Researcher: A lone aspartate sits among hydrophobic side chains at this site on the target, a PI3K-ABD domain-containing protein from Clupeocephala. The binder is a helical miniprotein of 64 residues.

The target sequence, possibly a single domain, is MCKSFLLLKSILVDCLLPNGMILTLECLREATLITVKHELFKEARKYPLYHLLQEESSYIFVSVTQEAEREEFYDETRRLCDLRLFQAFLKVIEPVGNREEKILNREIGICLGLFRSYKHTVSFDNVL

The starting binder is SEREGRRFLRKVDKRDIETLELVLEILQVALLRRGGAMSAAQRRTTRMMIRSVKRMLRRARAAQ

This is the structural model for those sequences.
């Protein structure tokens, strides 16, 4: 009782890769998607099917939220605990579009993540 | 046409189908990877949900 059980919470996250691999990671709830993706591809290297995967930077995560909406997570600075996933599950996909469009989508996602962090710090309720 | 004139079905679009496909993948992976930690009742409920999602997908695809 003298320490908060919230300080070291981790969860099991099932990950489906585009090569058909299914891997389960133990992740801190506060882990960013950047960290989760890095750990996922680090683990995937241990398996022969890894040769079918492109570089991890070619991919984003997609899942279903508690609102039953499919969401592609372009903002990889978001933390697992903030995504409100229906299930602790992330699918790895290649974003639609050419290379320049993929880079732009990633940059937009980073930008929106920064905006959300700022908005969380400063309330805009009276502005909207 | 019958696909366009069905009042009892919500307007099902490609986003709905993609969402249902992802839900199906989530449930199937959960059963595969976490089934050992599930109770028998939890596994039965998961399998029922999978069957229901599969039925919804068949109907949704047919309506396209």
């Amino acid at each position: 009782m003298c320490k908060s059980f919230l300080l070291l919470k981790s969860i099991l996250v099932d990950c489906l890769l585009p090569n058909g691999m299914i891997l389960t990671l133990e992740c801190l709830r506060e882990a960013t998607l950047i960290t989760v993706k890095h750990e996922l591809f680090k683990e995937a290297r241990k398996y022969p099917l890894y040769h079918l995967l492109q570089e991890e930077s070619s991919y984003i995560f997609v899942s279903v939220t508690q609102e039953a909406e499919r969401e592609e997570f372009y903002d990889e600075t978001r933390r697992l605990c903030d995504l409100r996933l229906f299930q602790a599950f992330l699918k790895v996909i290649e974003p639609v579009g050419n290379r320049e469009e993929k880079i732009l989508n990633r940059e937009i996602g980073i930008c929106l993540g920064l905006f959300r962090s700022y908005k969380h710090t400063v309330s805009f309720d009276n502005v909207l | 046409s019958e696909r366009e004139g069905r009042r009892f079905l919500r307007k099902v679009d490609k986003r709905d189908i993609e969402t249902l496909e992802l839900v199906l993948e989530i449930l199937q992976v959960a059963l595969l990877r976490r089934g050992g930690a599930m109770s028998a009742a939890q596994r039965r409920t998961t399998r029922m949900m999978i069957r229901s999602v599969k039925r919804m997908l068949r109907r949704a695809r047919a309506a396209q």

Modeller: That aspartate is D14. The binder's second helix runs past it and across target V64, F86 and F89 toward R70 and K91. All structures here are computed, so every effect on binding is a prediction rather than a measurement.

Researcher: Take R to S at position 34. Binder R34 forms a salt bridge with target D14, rests against L12 and hydrogen-bonds to its backbone.

Modeller: That is expected to hurt, and the binder has no reliable placement. Serine probably lacks the reach and charge for those interactions. The starting binder remains the working design, the one each step is built on and compared with.

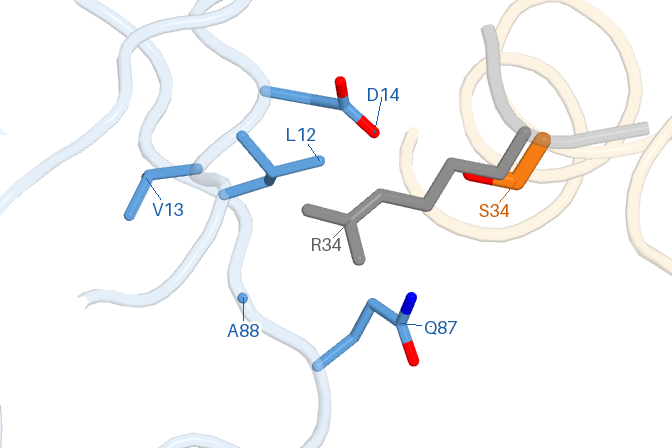
R to S at position 34 near target L12 and D14, with the old side chain gray, the new one orange and target residues blue. Dashes in these pictures mark polar contacts in a single prediction; the description keeps to bonds found in a majority of the models.

Researcher: What about E to N at position 25 with R to A at position 34? Binder E25 touches target L16 and pairs with K91, while R34 pairs with D14.

Modeller: The combination is predicted to be very damaging, leaving the pose uncertain. Removing two salt bridges is a plausible cause, though their shares cannot be separated.

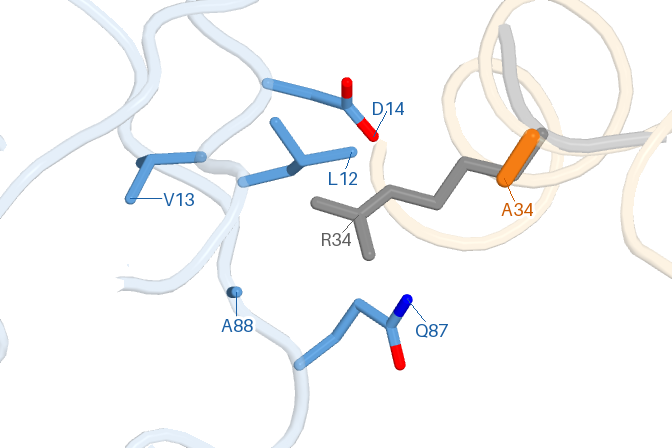
R to A at position 34, overlaid on the earlier pose near target L12 and D14.

Researcher: Consider I to M at position 26 with R to Y at position 33. Binder I26 nestles against target V64, F86, Q87 and F89. R33 touches target D14 and I22 and hydrogen-bonds to T24.

Modeller: This underperforms in silico, with no dependable pose. Flexible methionine may fit the hydrophobic patch less snugly, or tyrosine may sit poorly beside D14.

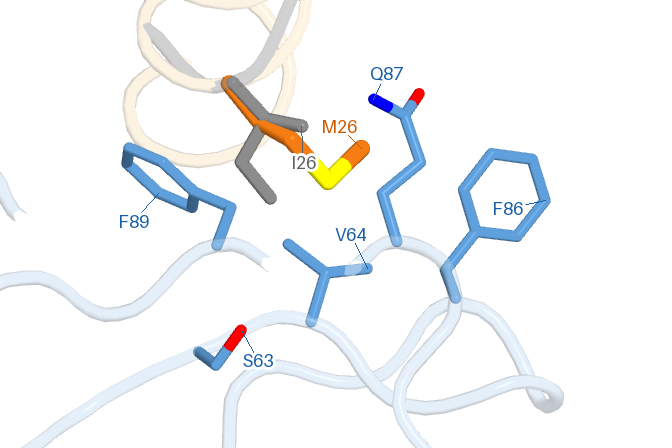
I to M at position 26, near target V64, F86 and F89.

Researcher: And R to K at position 33, at that same spot by target D14, I22 and T24?

Modeller: It is predicted to diminish binding. The pose shifts, and lysine keeps the D14 and I22 contacts but not the T24 hydrogen bond. Positive charge alone apparently cannot stand in for arginine.

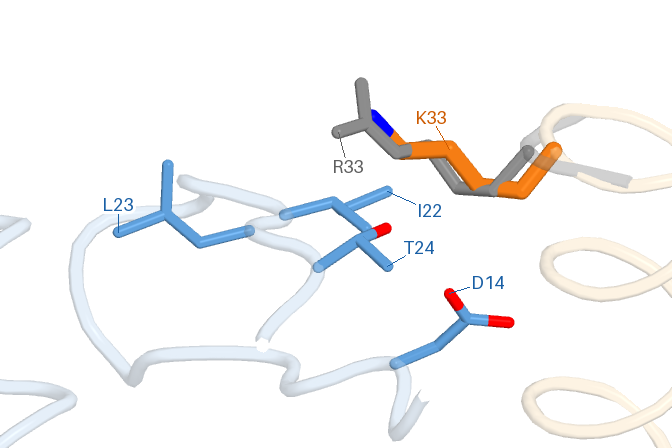
R to K at position 33, beside target D14, I22 and T24.

Researcher: How does I to Q at position 26 fare, where isoleucine meets target V64 and the two phenylalanines?

Modeller: It is expected to hurt badly, and no trustworthy pose emerges. A polar amide is probably costly to bury against such an oily surface.

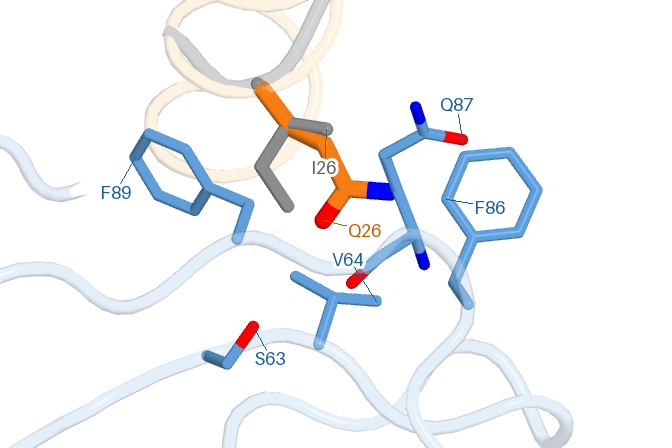
I to Q at position 26, overlaid on the earlier pose near target V64, F86 and F89.

Researcher: Take R to V at position 34, again replacing the partner of target L12 and D14.

Modeller: Valine underperforms severely in silico, and the binder's position is unresolved. As with serine and alanine, a short, neutral side chain seems unable to do arginine's job.

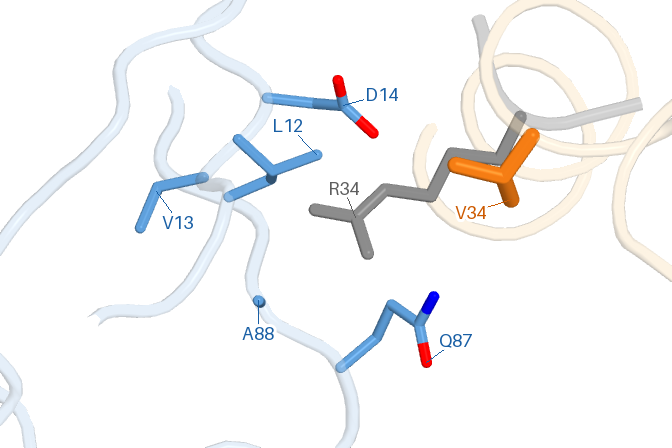
R to V at position 34, near target L12 and D14.

Researcher: What of R to Y at position 61? That arginine, in the binder's third helix, has no consistent target contact.

Modeller: It is predicted to be advantageous and enters the working design. The pose shifts, but tyrosine finds no steady partner either, so its contacts do not explain the gain.

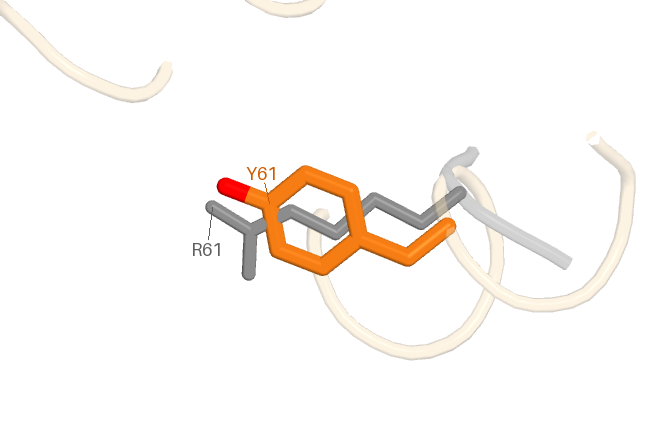
R to Y at position 61, with the old binder overlaid on the new pose and no target residue nearby.

Researcher: Now V to I at position 29 with R to Y at position 33. Both old residues touch target D14 and I22; V29 also meets F89, and R33 bonds to T24.

Modeller: Together they are predicted to diminish binding sharply. Isoleucine keeps valine's partners, tyrosine retains only I22, and binder E25 loses target L16. Added bulk at neighboring helical turns may crowd the site, but neither replacement is isolated.

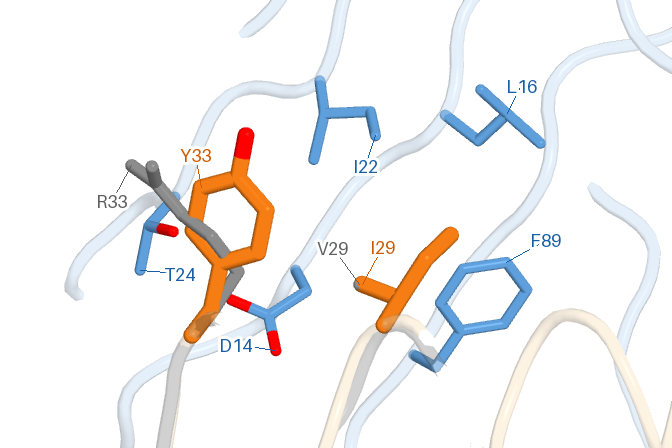
V to I at position 29 and R to Y at position 33 near target D14, I22 and F89, with the old binder overlaid on the new pose.

Researcher: Consider L to V at position 27 with R to M at position 33. Binder L27 leans on target Y118, and R33 still meets D14, I22 and T24.

Modeller: This pair outperforms the working design in silico, and both replacements carry forward. Valine only grazes Y118, methionine keeps D14 and I22 without bonding to T24, and binder Q42 gains target V122. A slender nonpolar chain may suit I22, though the credit could lie with either replacement. The missing T24 bond may therefore not fully explain lysine's result.

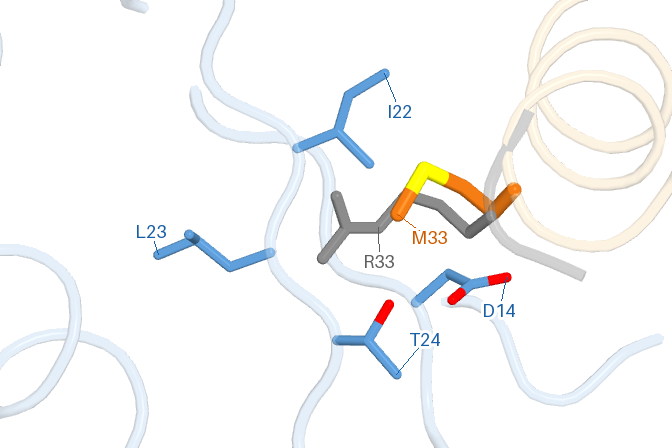
R to M at position 33, beside target D14, I22 and T24.

Researcher: What about I to T at position 26, against target V64, F86, Q87 and F89?

Modeller: That is predicted to be highly damaging. Threonine keeps all but V64, while binder R15, V23 and T45 lose target E101, F115 and V122, respectively. It is branched like isoleucine, but its hydroxyl probably suits this patch poorly.

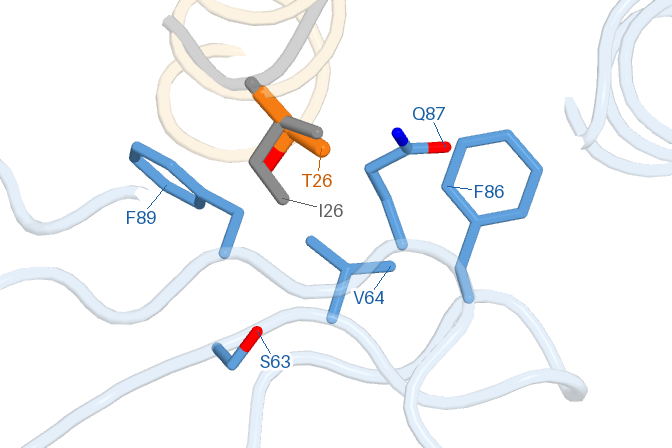
I to T at position 26, near target V64, F86 and F89.

Researcher: Take V to L at position 27 with T to I at position 45. Binder V27 brushes target Y118, and T45 rests on T121 and V122.

Modeller: These are expected to hurt. Leucine has no steady partner, isoleucine scarcely reaches T121, and binder R15 loses its hydrogen bond to the backbone of target E101. The larger side chains may disturb how the helices sit.

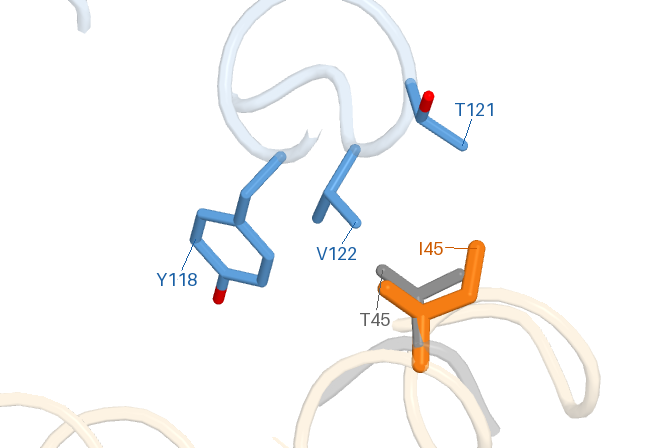
T to I at position 45, near target T121 and V122.

Researcher: And R to Y at position 7, in the binder's first helix, where arginine has no regular target partner?

Modeller: It underperforms in silico. Tyrosine has none either, and binder R15 again loses target E101. The contacts offer no direct explanation.

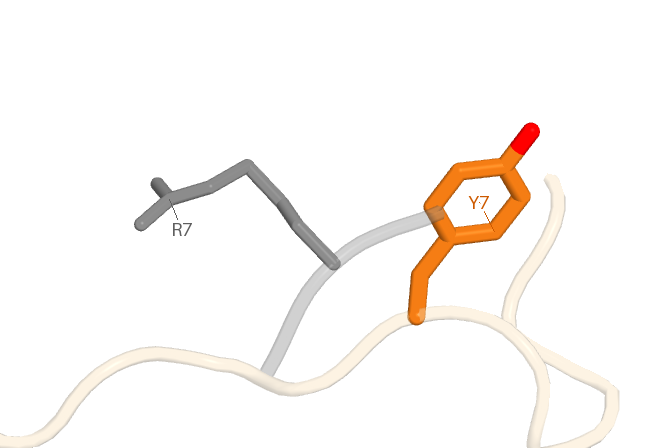
R to Y at position 7, with the old binder overlaid on the new pose and no target residue nearby.

Researcher: How about L to P at position 9? The leucine lies against target N105.

Modeller: Proline is predicted to diminish binding greatly. It makes no lasting contact, and binder M38, Q42 and M49 lose target F124, V122 and L114. Lacking a backbone amide hydrogen, proline probably disrupts the first helix.

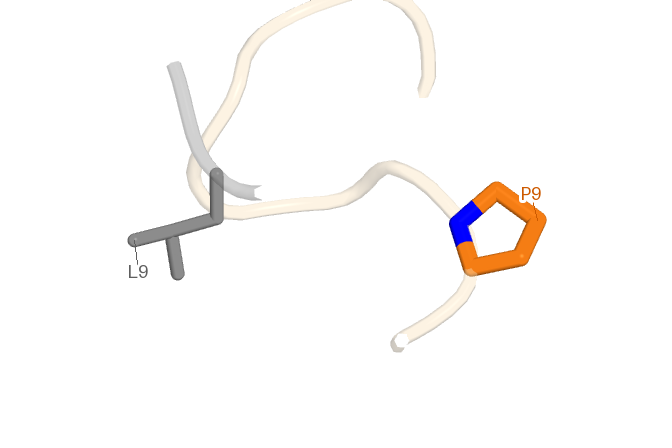
L to P at position 9, with the old binder overlaid on the new pose and no target residue nearby.

Researcher: Consider E to K at position 4, where glutamate makes no consistent target contact.

Modeller: The charge reversal is predicted to be tolerated, with no real gain, so E4 stays. Lysine also lacks a partner. Binder R15 and M38 lose target E101 and F124, suggesting those contacts are dispensable.

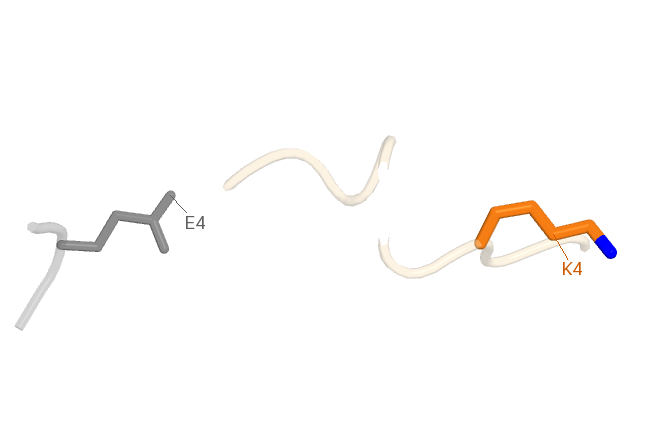
E to K at position 4, with the old binder overlaid on the new pose and no target residue nearby.

Researcher: What about L to A at position 9, the leucine beside target N105?

Modeller: It performs about equally in silico, and L9 stays. Alanine skims target R106, and binder R15 picks up K102. This suggests proline's problem is backbone geometry rather than the loss of leucine.

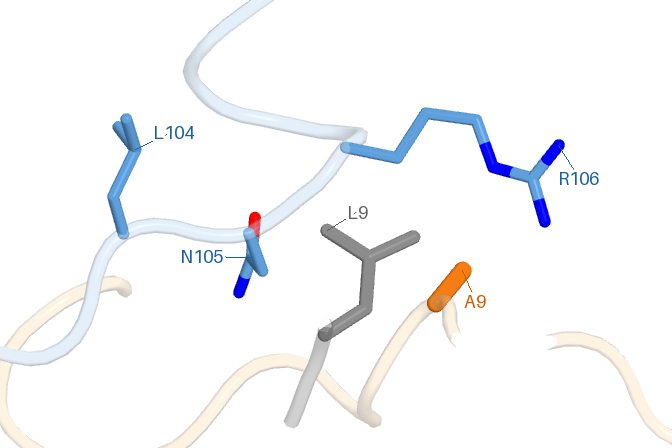
L to A at position 9, near target N105 and R106.

Researcher: Take G to A at position 5. The glycine lies in the first helix without a steady target contact.

Modeller: This is predicted to boost binding substantially and joins the working design. Alanine has no steady partner itself, but the pose shifts and binder F8 settles against target Q66, A68 and F86. Binder R15, V23 and M38 give up target E101, F115 and F124. Alanine favors helices more than glycine does, so it may steady the segment carrying F8.

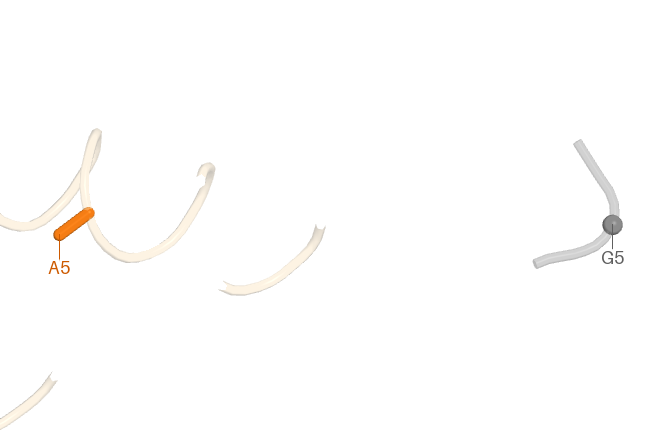
G to A at position 5, with the old binder overlaid on the new pose and no target residue nearby.

Researcher: And Y to R at position 61, reverting a tyrosine that has no stable target contact?

Modeller: The reversion is predicted to be tolerated, with little change, so Y61 stays. Arginine has no regular partner either. Tyrosine's earlier advantage seems to depend on the surrounding design.

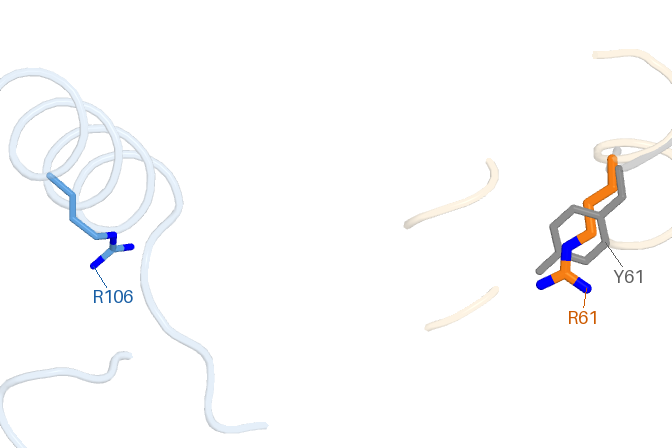
Y to R at position 61, near target R106.

Researcher: What of E to Q at position 18 with I to V at position 26? Binder E18 forms a salt bridge with target R70, and I26 covers V64, F86, Q87 and F89.

Modeller: The pair is expected neither to help nor to hurt much, and is not kept. The pose shifts, glutamine hardly meets R70, valine loses target V64, and binder V27 loses F86. Threonine also loses V64 yet fares far worse, so nonpolar character probably matters more than that contact.

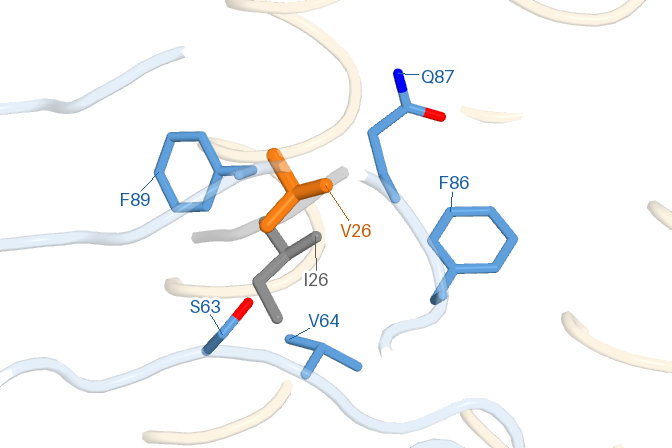
I to V at position 26, near target V64, F86 and F89.

Researcher: Which design comes out best overall?

Modeller: The one with G to A at position 5, L to V at position 27, R to M at position 33 and R to Y at position 61. It far outperforms the start in silico, with a confidently predicted interface.

Its sequence is SEREARRFLRKVDKRDIETLELVLEIVQVALLMRGGAMSAAQRRTTRMMIRSVKRMLRRAYAAQ

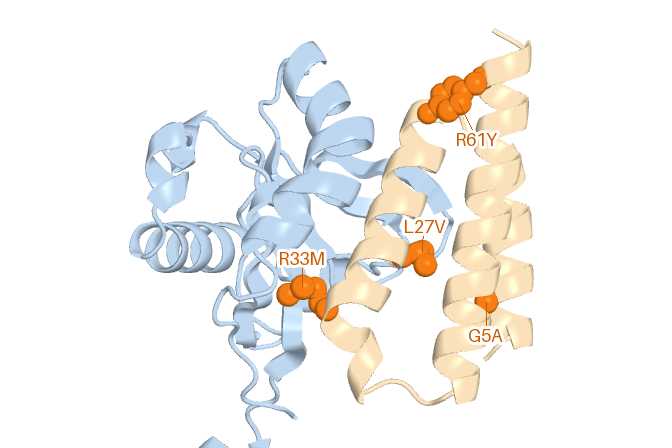
The final complex, with the target pale blue, the binder pale orange and side chains that differ from the start as orange spheres.

Researcher: What does this target want from a binder?

Modeller: The predictions favor a nonpolar face on the second helix. Binder L22, V23 and I26 cover target V64, with I26 also reaching F86 and F89. Position 26 suits a branched hydrophobic residue, isoleucine or possibly valine. Binder V29 and M33 lie against target D14 and I22, while F8, V27 and M49 gather around F86.

Charged residues flank that face. Arginine at binder position 34 has the clearest support, pairing with target D14 and bonding to the L12 backbone. Binder E25 and E18 pair with target K91 and R70, although the E18 bridge appears dispensable. Behind the interface, the predictions favor helix-friendly alanine at position 5.

They disfavor polar side chains at binder position 26, short neutral ones at 34, lysine at 33 and proline within the first helix. Tyrosine at 33 is also suspect, though it appears only alongside other replacements.